User: What surface of the target does the binder cover?

Model: The target is a bacterial DUF1292 domain-containing protein. The binder, an 88-residue minibinder, covers an acid-rich helix, the loop after it and the start of a strand. Structures and outcomes here are all computed predictions, with no laboratory measurement behind them.

User: The target's sequence is: MPYRFEREARTPYSEVFIIEDEEGNEVGRVDIHFTPSVTYATLCVQDGMDEEAVQDLISQIDERLVMTTDPYREDFVVTVWKGREAGVYSDEDEETEEELDFEDTDNGHRR

The starting binder is: SYITREQALEIASKLQAAVEEVEDEGIKSDLRSWADRIKAIIESGEDLSEEILSLAEKVMERAKDIKDLGVWNKVSSRARQLAAYARQ

In silico complex, binder last:
């Protein structure tokens, strides 16, 4: 199945994506760092993702996000963590905050 | 983004090396046959990009049978690069 990659951040040498399945469920995230020779990625996925799904996801990340930028990378090093996001913390509050409750709004709190 | 022929030869050599790490002799034999053909095509300089792509896709599909995830990763990663080379 094709995963959805939603870019959350970009620098000249790195990118961060939120990963969703076909149904729009968030299943993980990937932080990618391009160096002159090696591309490094930290891939965080939910506990329930089996090895076949992780392999498929690594392949899609490489084909769609890494090699589109640097097809001649000498190595692609992926570190995989399984778990759940424990929280997102930031220094800045909204300029005007009319409500502090968080309903079923989007993932904007993370970026 | 562009992979040169010299770079593709280097990638094909790395694929061959990764294939030799495969433990299962049946899987290794299939992968070796396809990897050797890919390298031979690139060495020849012949314009056989469709054959390279087909062989790289066979490598990626067969690699799913490799039980060692580290070895799977080495084989499939180089095959993905060769597929990209073929598509250029």
């Amino acid at each position: 199945m094709p995963y959805r990659f939603e870019r959350e951040a970009r620098t000249p040498y790195s990118e961060v994506f939120i990963i969703e399945d076909e149904e729009g469920n968030e299943v993980g995230r990937v932080d990618i760092h391009f160096t002159p020779s090696v591309t490094y990625a930290t891939l965080c996925v939910q506990d329930g993702m089996d090895e076949e799904a992780v392999q498929d996801l690594i392949s899609q990340i490489d084909e769609r996000l890494v090699m589109t930028t640097d097809p001649y990378r000498e190595d692609f090093v992926v570190t995989v963590w399984k778990g759940r996001e424990a929280g997102v913390y930031s220094d800045e509050d909204e300029e005007t905050e009319e409500e502090l409750d968080f309903e079923d709004t989007d993932n904007g709190h993370r970026r | 983004s562009y992979i040169t022929r010299e770079q593709a030869l280097e990638i094909a050599s790395k694929l061959q090396a990764a294939v030799e790490e495969v433990e299962d002799e049946g899987i290794k034999s299939d992968l070796r046959s396809w990897a050797d053909r890919i390298k031979a095509i690139i060495e020849s300089g012949e314009d056989l990009s469709e054959e390279i792509l087909s062989l790289a896709e066979k490598v990626m599909e067969r690699a799913k049978d490799i039980k060692d995830l580290g070895v799977w990763n080495k084989v499939s990663s180089r095959a993905r690069q060769l597929a990209a080379y073929a598509r250029q």

What does the binder substitution S77T do?

Model: It is predicted to diminish binding, so S77 stays. Both serine and threonine, in the binder's fourth helix, hydrogen-bond to target R73. The contacts don't explain the loss, though threonine's branching may suit the helix less well.

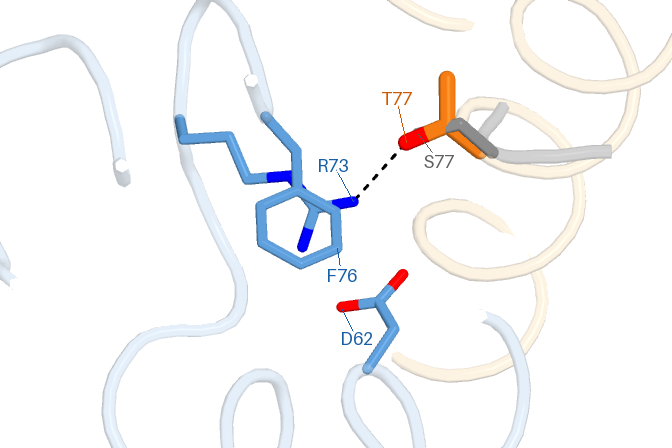
S77T beside target D62, R73 and F76, with the old side chain gray, the new one orange and target residues blue. Throughout, dashed lines are the polar contacts of just the one model drawn; a bond that most other predictions lack is treated as absent in the text.

User: What about R80Y, in the same helix?

Model: Predicted binding diminishes sharply, and R80 stays. Arginine lies against target S59, D62 and E63, hydrogen-bonding to S59 and forming a salt bridge with D62. Tyrosine yields no reliable placement of the binder, perhaps because a neutral ring cannot satisfy this acidic patch.

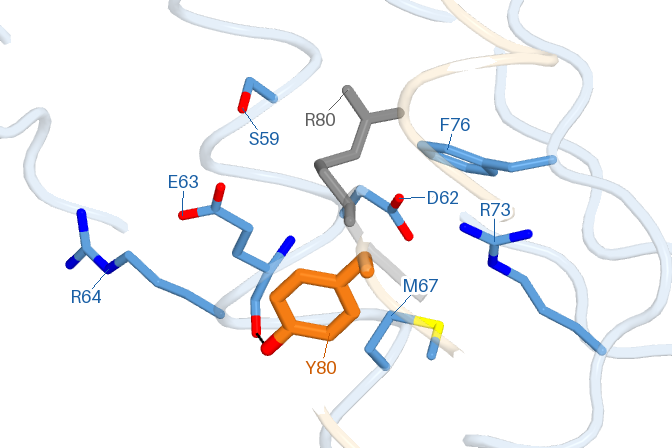
R80Y with target S59, D62, E63, R64, M67, R73 and F76.

User: And R80T together with Q81Y?

Model: The pair is predicted to diminish binding greatly and is dropped. Threonine only grazes the acidic patch. Tyrosine still rests against target M67 and R73 and adds Y72, but lacks glutamine's hydrogen bonds to the backbone of target P71 and R73. Despite new hydrogen bonds elsewhere, binder E10 and I11 also lose target Y72. Neither substitution can be singled out.

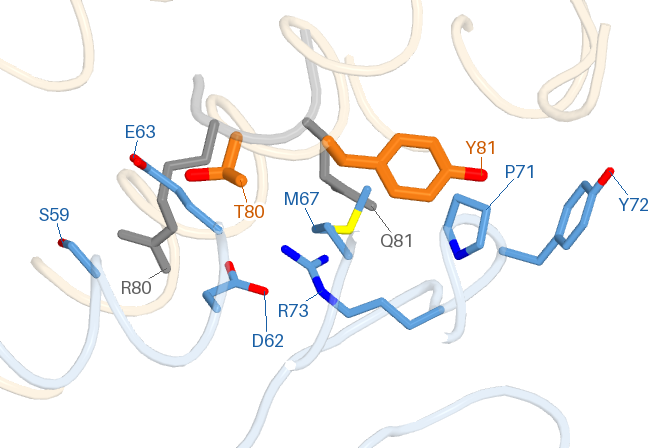
R80T and Q81Y with target S59, D62, E63, M67, P71, Y72 and R73.

User: How do G26D and M60K fare together?

Model: They are predicted to boost binding, giving a new best design so far. Position 26, in the second helix, makes no lasting target contact either way. In the third helix, methionine only brushes target E63, whereas lysine forms a salt bridge with it. That is a plausible cause, but the substitutions are not tested separately.

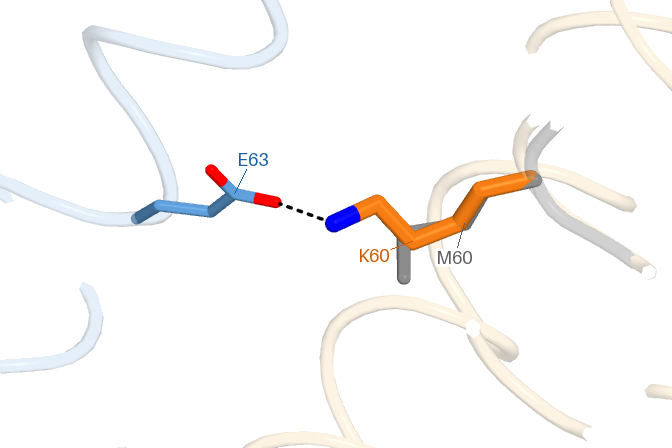
M60K with target E63.

User: What happens with S1T?

Model: Predicted binding is essentially unchanged, so S1 remains. At the binder's tip, either residue merely skims target T69 and P71, leaving an extra methyl little to do.

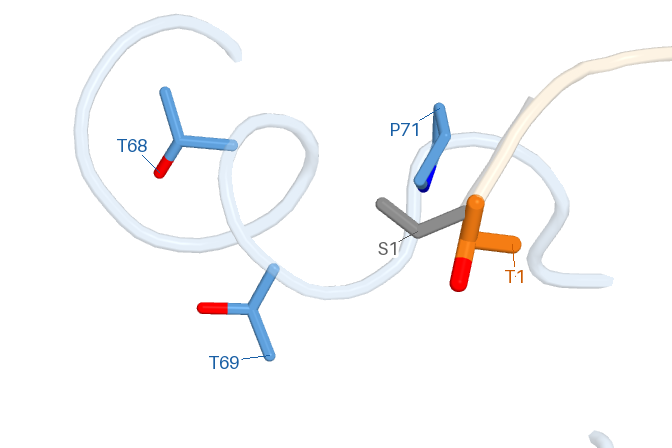
S1T with target T68, T69 and P71.

User: And I3T, just along that loop?

Model: This step is predicted to diminish binding, and I3 is retained. Isoleucine nestles against the rings of target P71 and Y72, which threonine hardly reaches. The smaller, more polar side chain probably gives up useful hydrophobic contact.

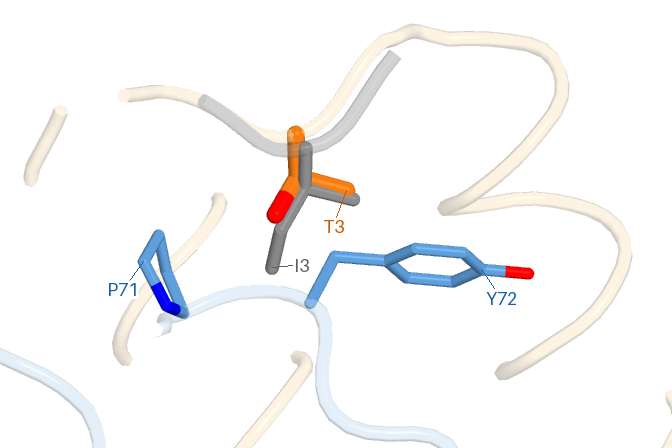
I3T with target P71 and Y72.

User: What does N73H do in the binder's fourth helix?

Model: Histidine is predicted to boost binding and joins the best design so far. Asparagine only grazes target I58 and F76, while histidine sits against F76 and hydrogen-bonds to its backbone. A ring with polar nitrogens can do both, which seems to outweigh binder A84 losing contact with target M67.

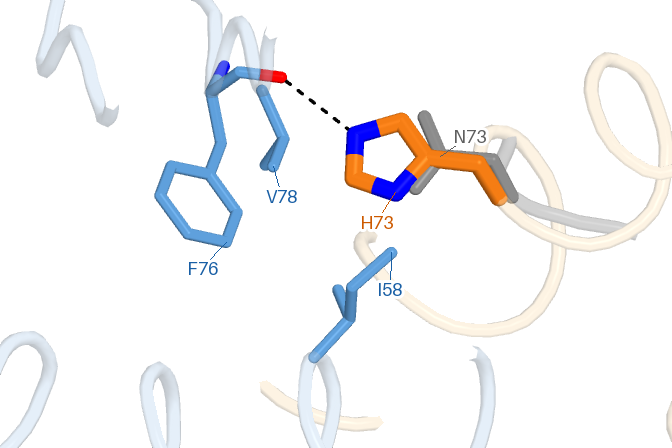
N73H with target I58, F76 and V78.

User: How about Q81P?

Model: It is predicted to diminish binding severely, so Q81 stays. Proline keeps contact with target M67 but cannot donate glutamine's hydrogen bonds to the loop backbone, and it may distort the binder's helix. Binder I3 also loses target P71, while E10 and I11 lose target Y72.

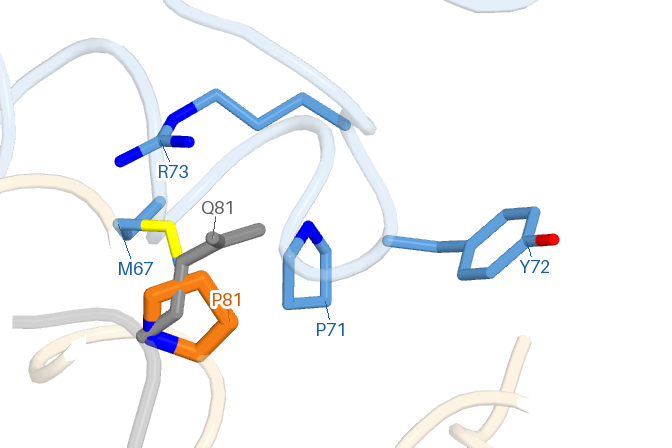
Q81P with target M67, P71, Y72 and R73.

User: What about R80Q?

Model: Binding is predicted to diminish steeply, and arginine remains. Glutamine touches target E63 and M67, but the bonds to S59 and D62 vanish, as does binder S77's hydrogen bond to target R73. Polarity alone is apparently not enough here.

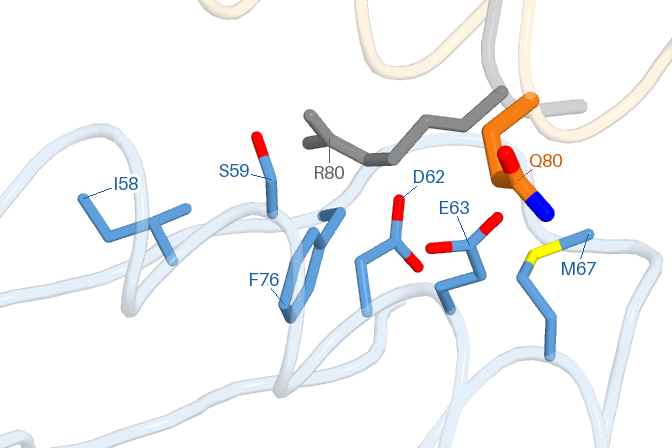
R80Q with target I58, S59, D62, E63, M67 and F76.

User: And K67E, in a binder loop?

Model: Predicted binding holds about level, so K67 stays. Lysine has only a glancing contact with target E51, and glutamate has no lasting one. Charge seems to matter little at this fringe.

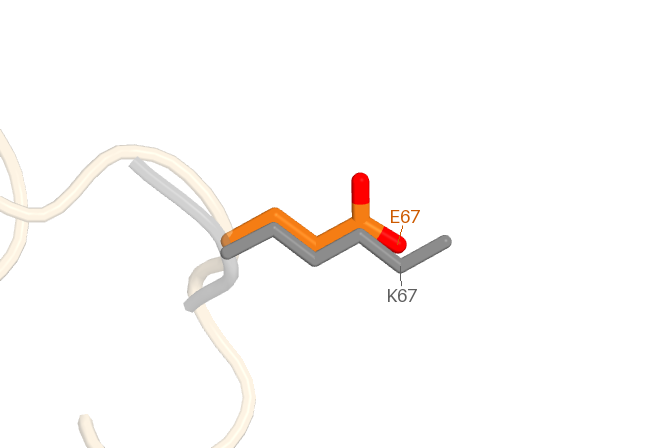
K67E, with no target residue close enough to draw.

User: What comes of W34Y with H73N?

Model: Together they are predicted to diminish binding, and neither is kept. Position 34, in the second helix, has no stable target contact with either ring. Asparagine at 73 gives up histidine's close fit and backbone hydrogen bond with target F76. That agrees with the earlier step at this position, although W34Y may contribute.

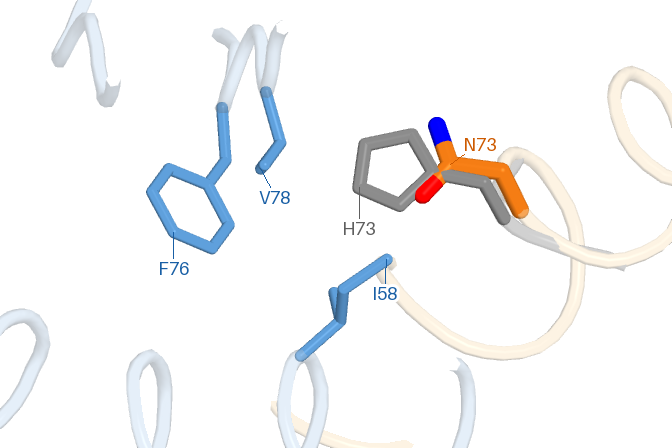
H73N with target I58, F76 and V78.

User: What does K60R do?

Model: It makes no real difference to predicted binding, and K60 stays. Both residues form a salt bridge with target E63, suggesting that either positive side chain serves.

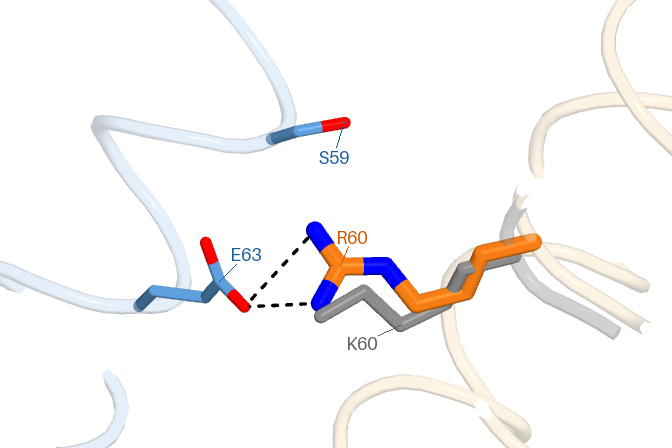
K60R with target S59 and E63.

User: And Q7S combined with R80K?

Model: This pair is predicted to diminish binding heavily and is set aside. In the first helix, serine loses glutamine's contact with target Y72, and binder I3, E10 and I11 lose contacts with that same target loop. Lysine forms salt bridges with target D62 and E63 but lacks arginine's hydrogen bond to S59. Arginine's broad guanidinium group may matter beyond its charge, though Q7S clouds that inference.

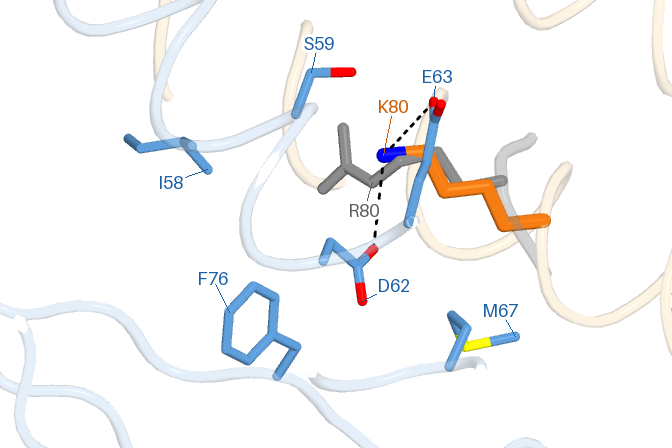
R80K with target I58, S59, D62, E63, M67 and F76.

User: How does L69F fare?

Model: It is predicted to boost binding and enters the best design so far. Leucine, in the fourth helix, touches target Q55, whereas phenylalanine spreads across E51, V54, Q55 and I58. The larger ring probably buries more of the target helix's nonpolar surface. Binder K14 also gains a hydrogen bond to the backbone of target E74.

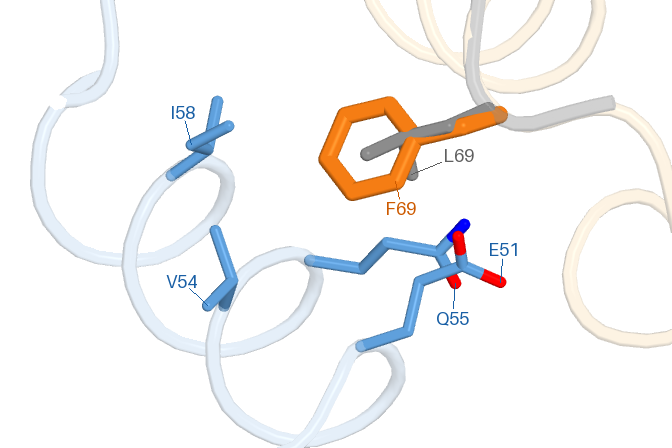
L69F with target E51, V54, Q55 and I58.

User: What about Q81D?

Model: Predicted binding diminishes greatly, so Q81 remains. Aspartate forms a salt bridge with target R73 but gives up the M67 contact and the hydrogen bonds to the loop backbone, and binder K14 loses its bond to target E74. Like tyrosine and proline, aspartate lacks the side-chain amide that seems to suit this loop.

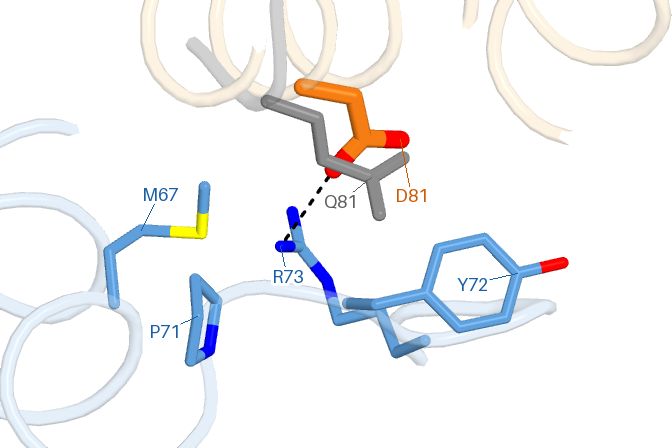
Q81D with target M67, P71, Y72 and R73.

User: And E10Q with H73Y?

Model: They are predicted to diminish binding, and both are dropped. Tyrosine keeps histidine's contacts with target F76 and also reaches I58 and V78. However, glutamine in the first helix loses glutamate's hydrogen bond to target Y72, and binder K14's bond to target E74 disappears. These losses may outweigh the added contact, but tyrosine's own effect is unknown.

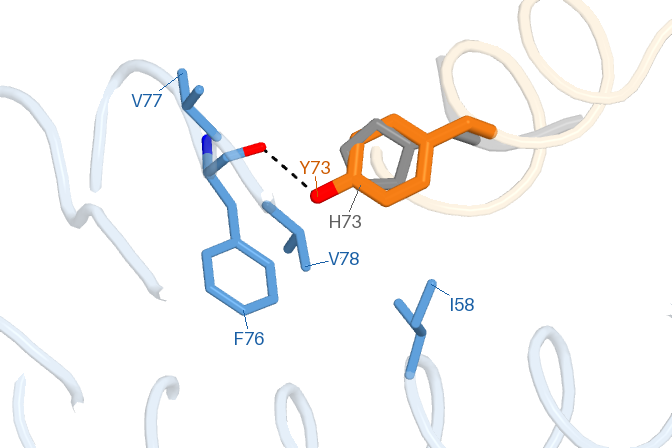
H73Y with target I58, F76, V77 and V78.

User: Which design is best overall?

Model: The one carrying G26D, M60K, L69F and N73H. It is predicted to bind far better than the start, with a confidently modelled interface.

Its sequence is: SYITREQALEIASKLQAAVEEVEDEDIKSDLRSWADRIKAIIESGEDLSEEILSLAEKVKERAKDIKDFGVWHKVSSRARQLAAYARQ

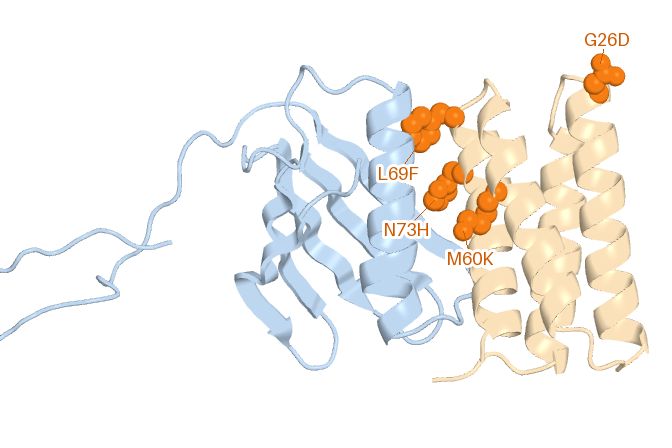
The final complex, with the target pale blue, the binder pale orange and side chains that differ from the start as orange spheres.

User: So what does this target want from a binder?

Model: The predictions favor an interface centered on the binder's fourth helix: arginine at 80 for target S59 and D62, glutamine at 81 for the loop backbone, and serine at 77 for target R73. Earlier in that helix, they favor phenylalanine at 69 against target V54 and I58, and histidine over asparagine at 73 against target F76.

Around this core, they favor hydrophobic I3 against target P71 and Y72, and probably a positive residue at 60 facing target E63. Binder Q7 and E10 appear worth keeping against target Y72, although each changes only as part of a pair.

Binder positions 1 and 67 tolerate the substitutions tried. Avoid threonine at 3 or 77, and above all avoid replacing R80 or Q81: every such step is predicted to diminish binding greatly, even when it adds a salt bridge.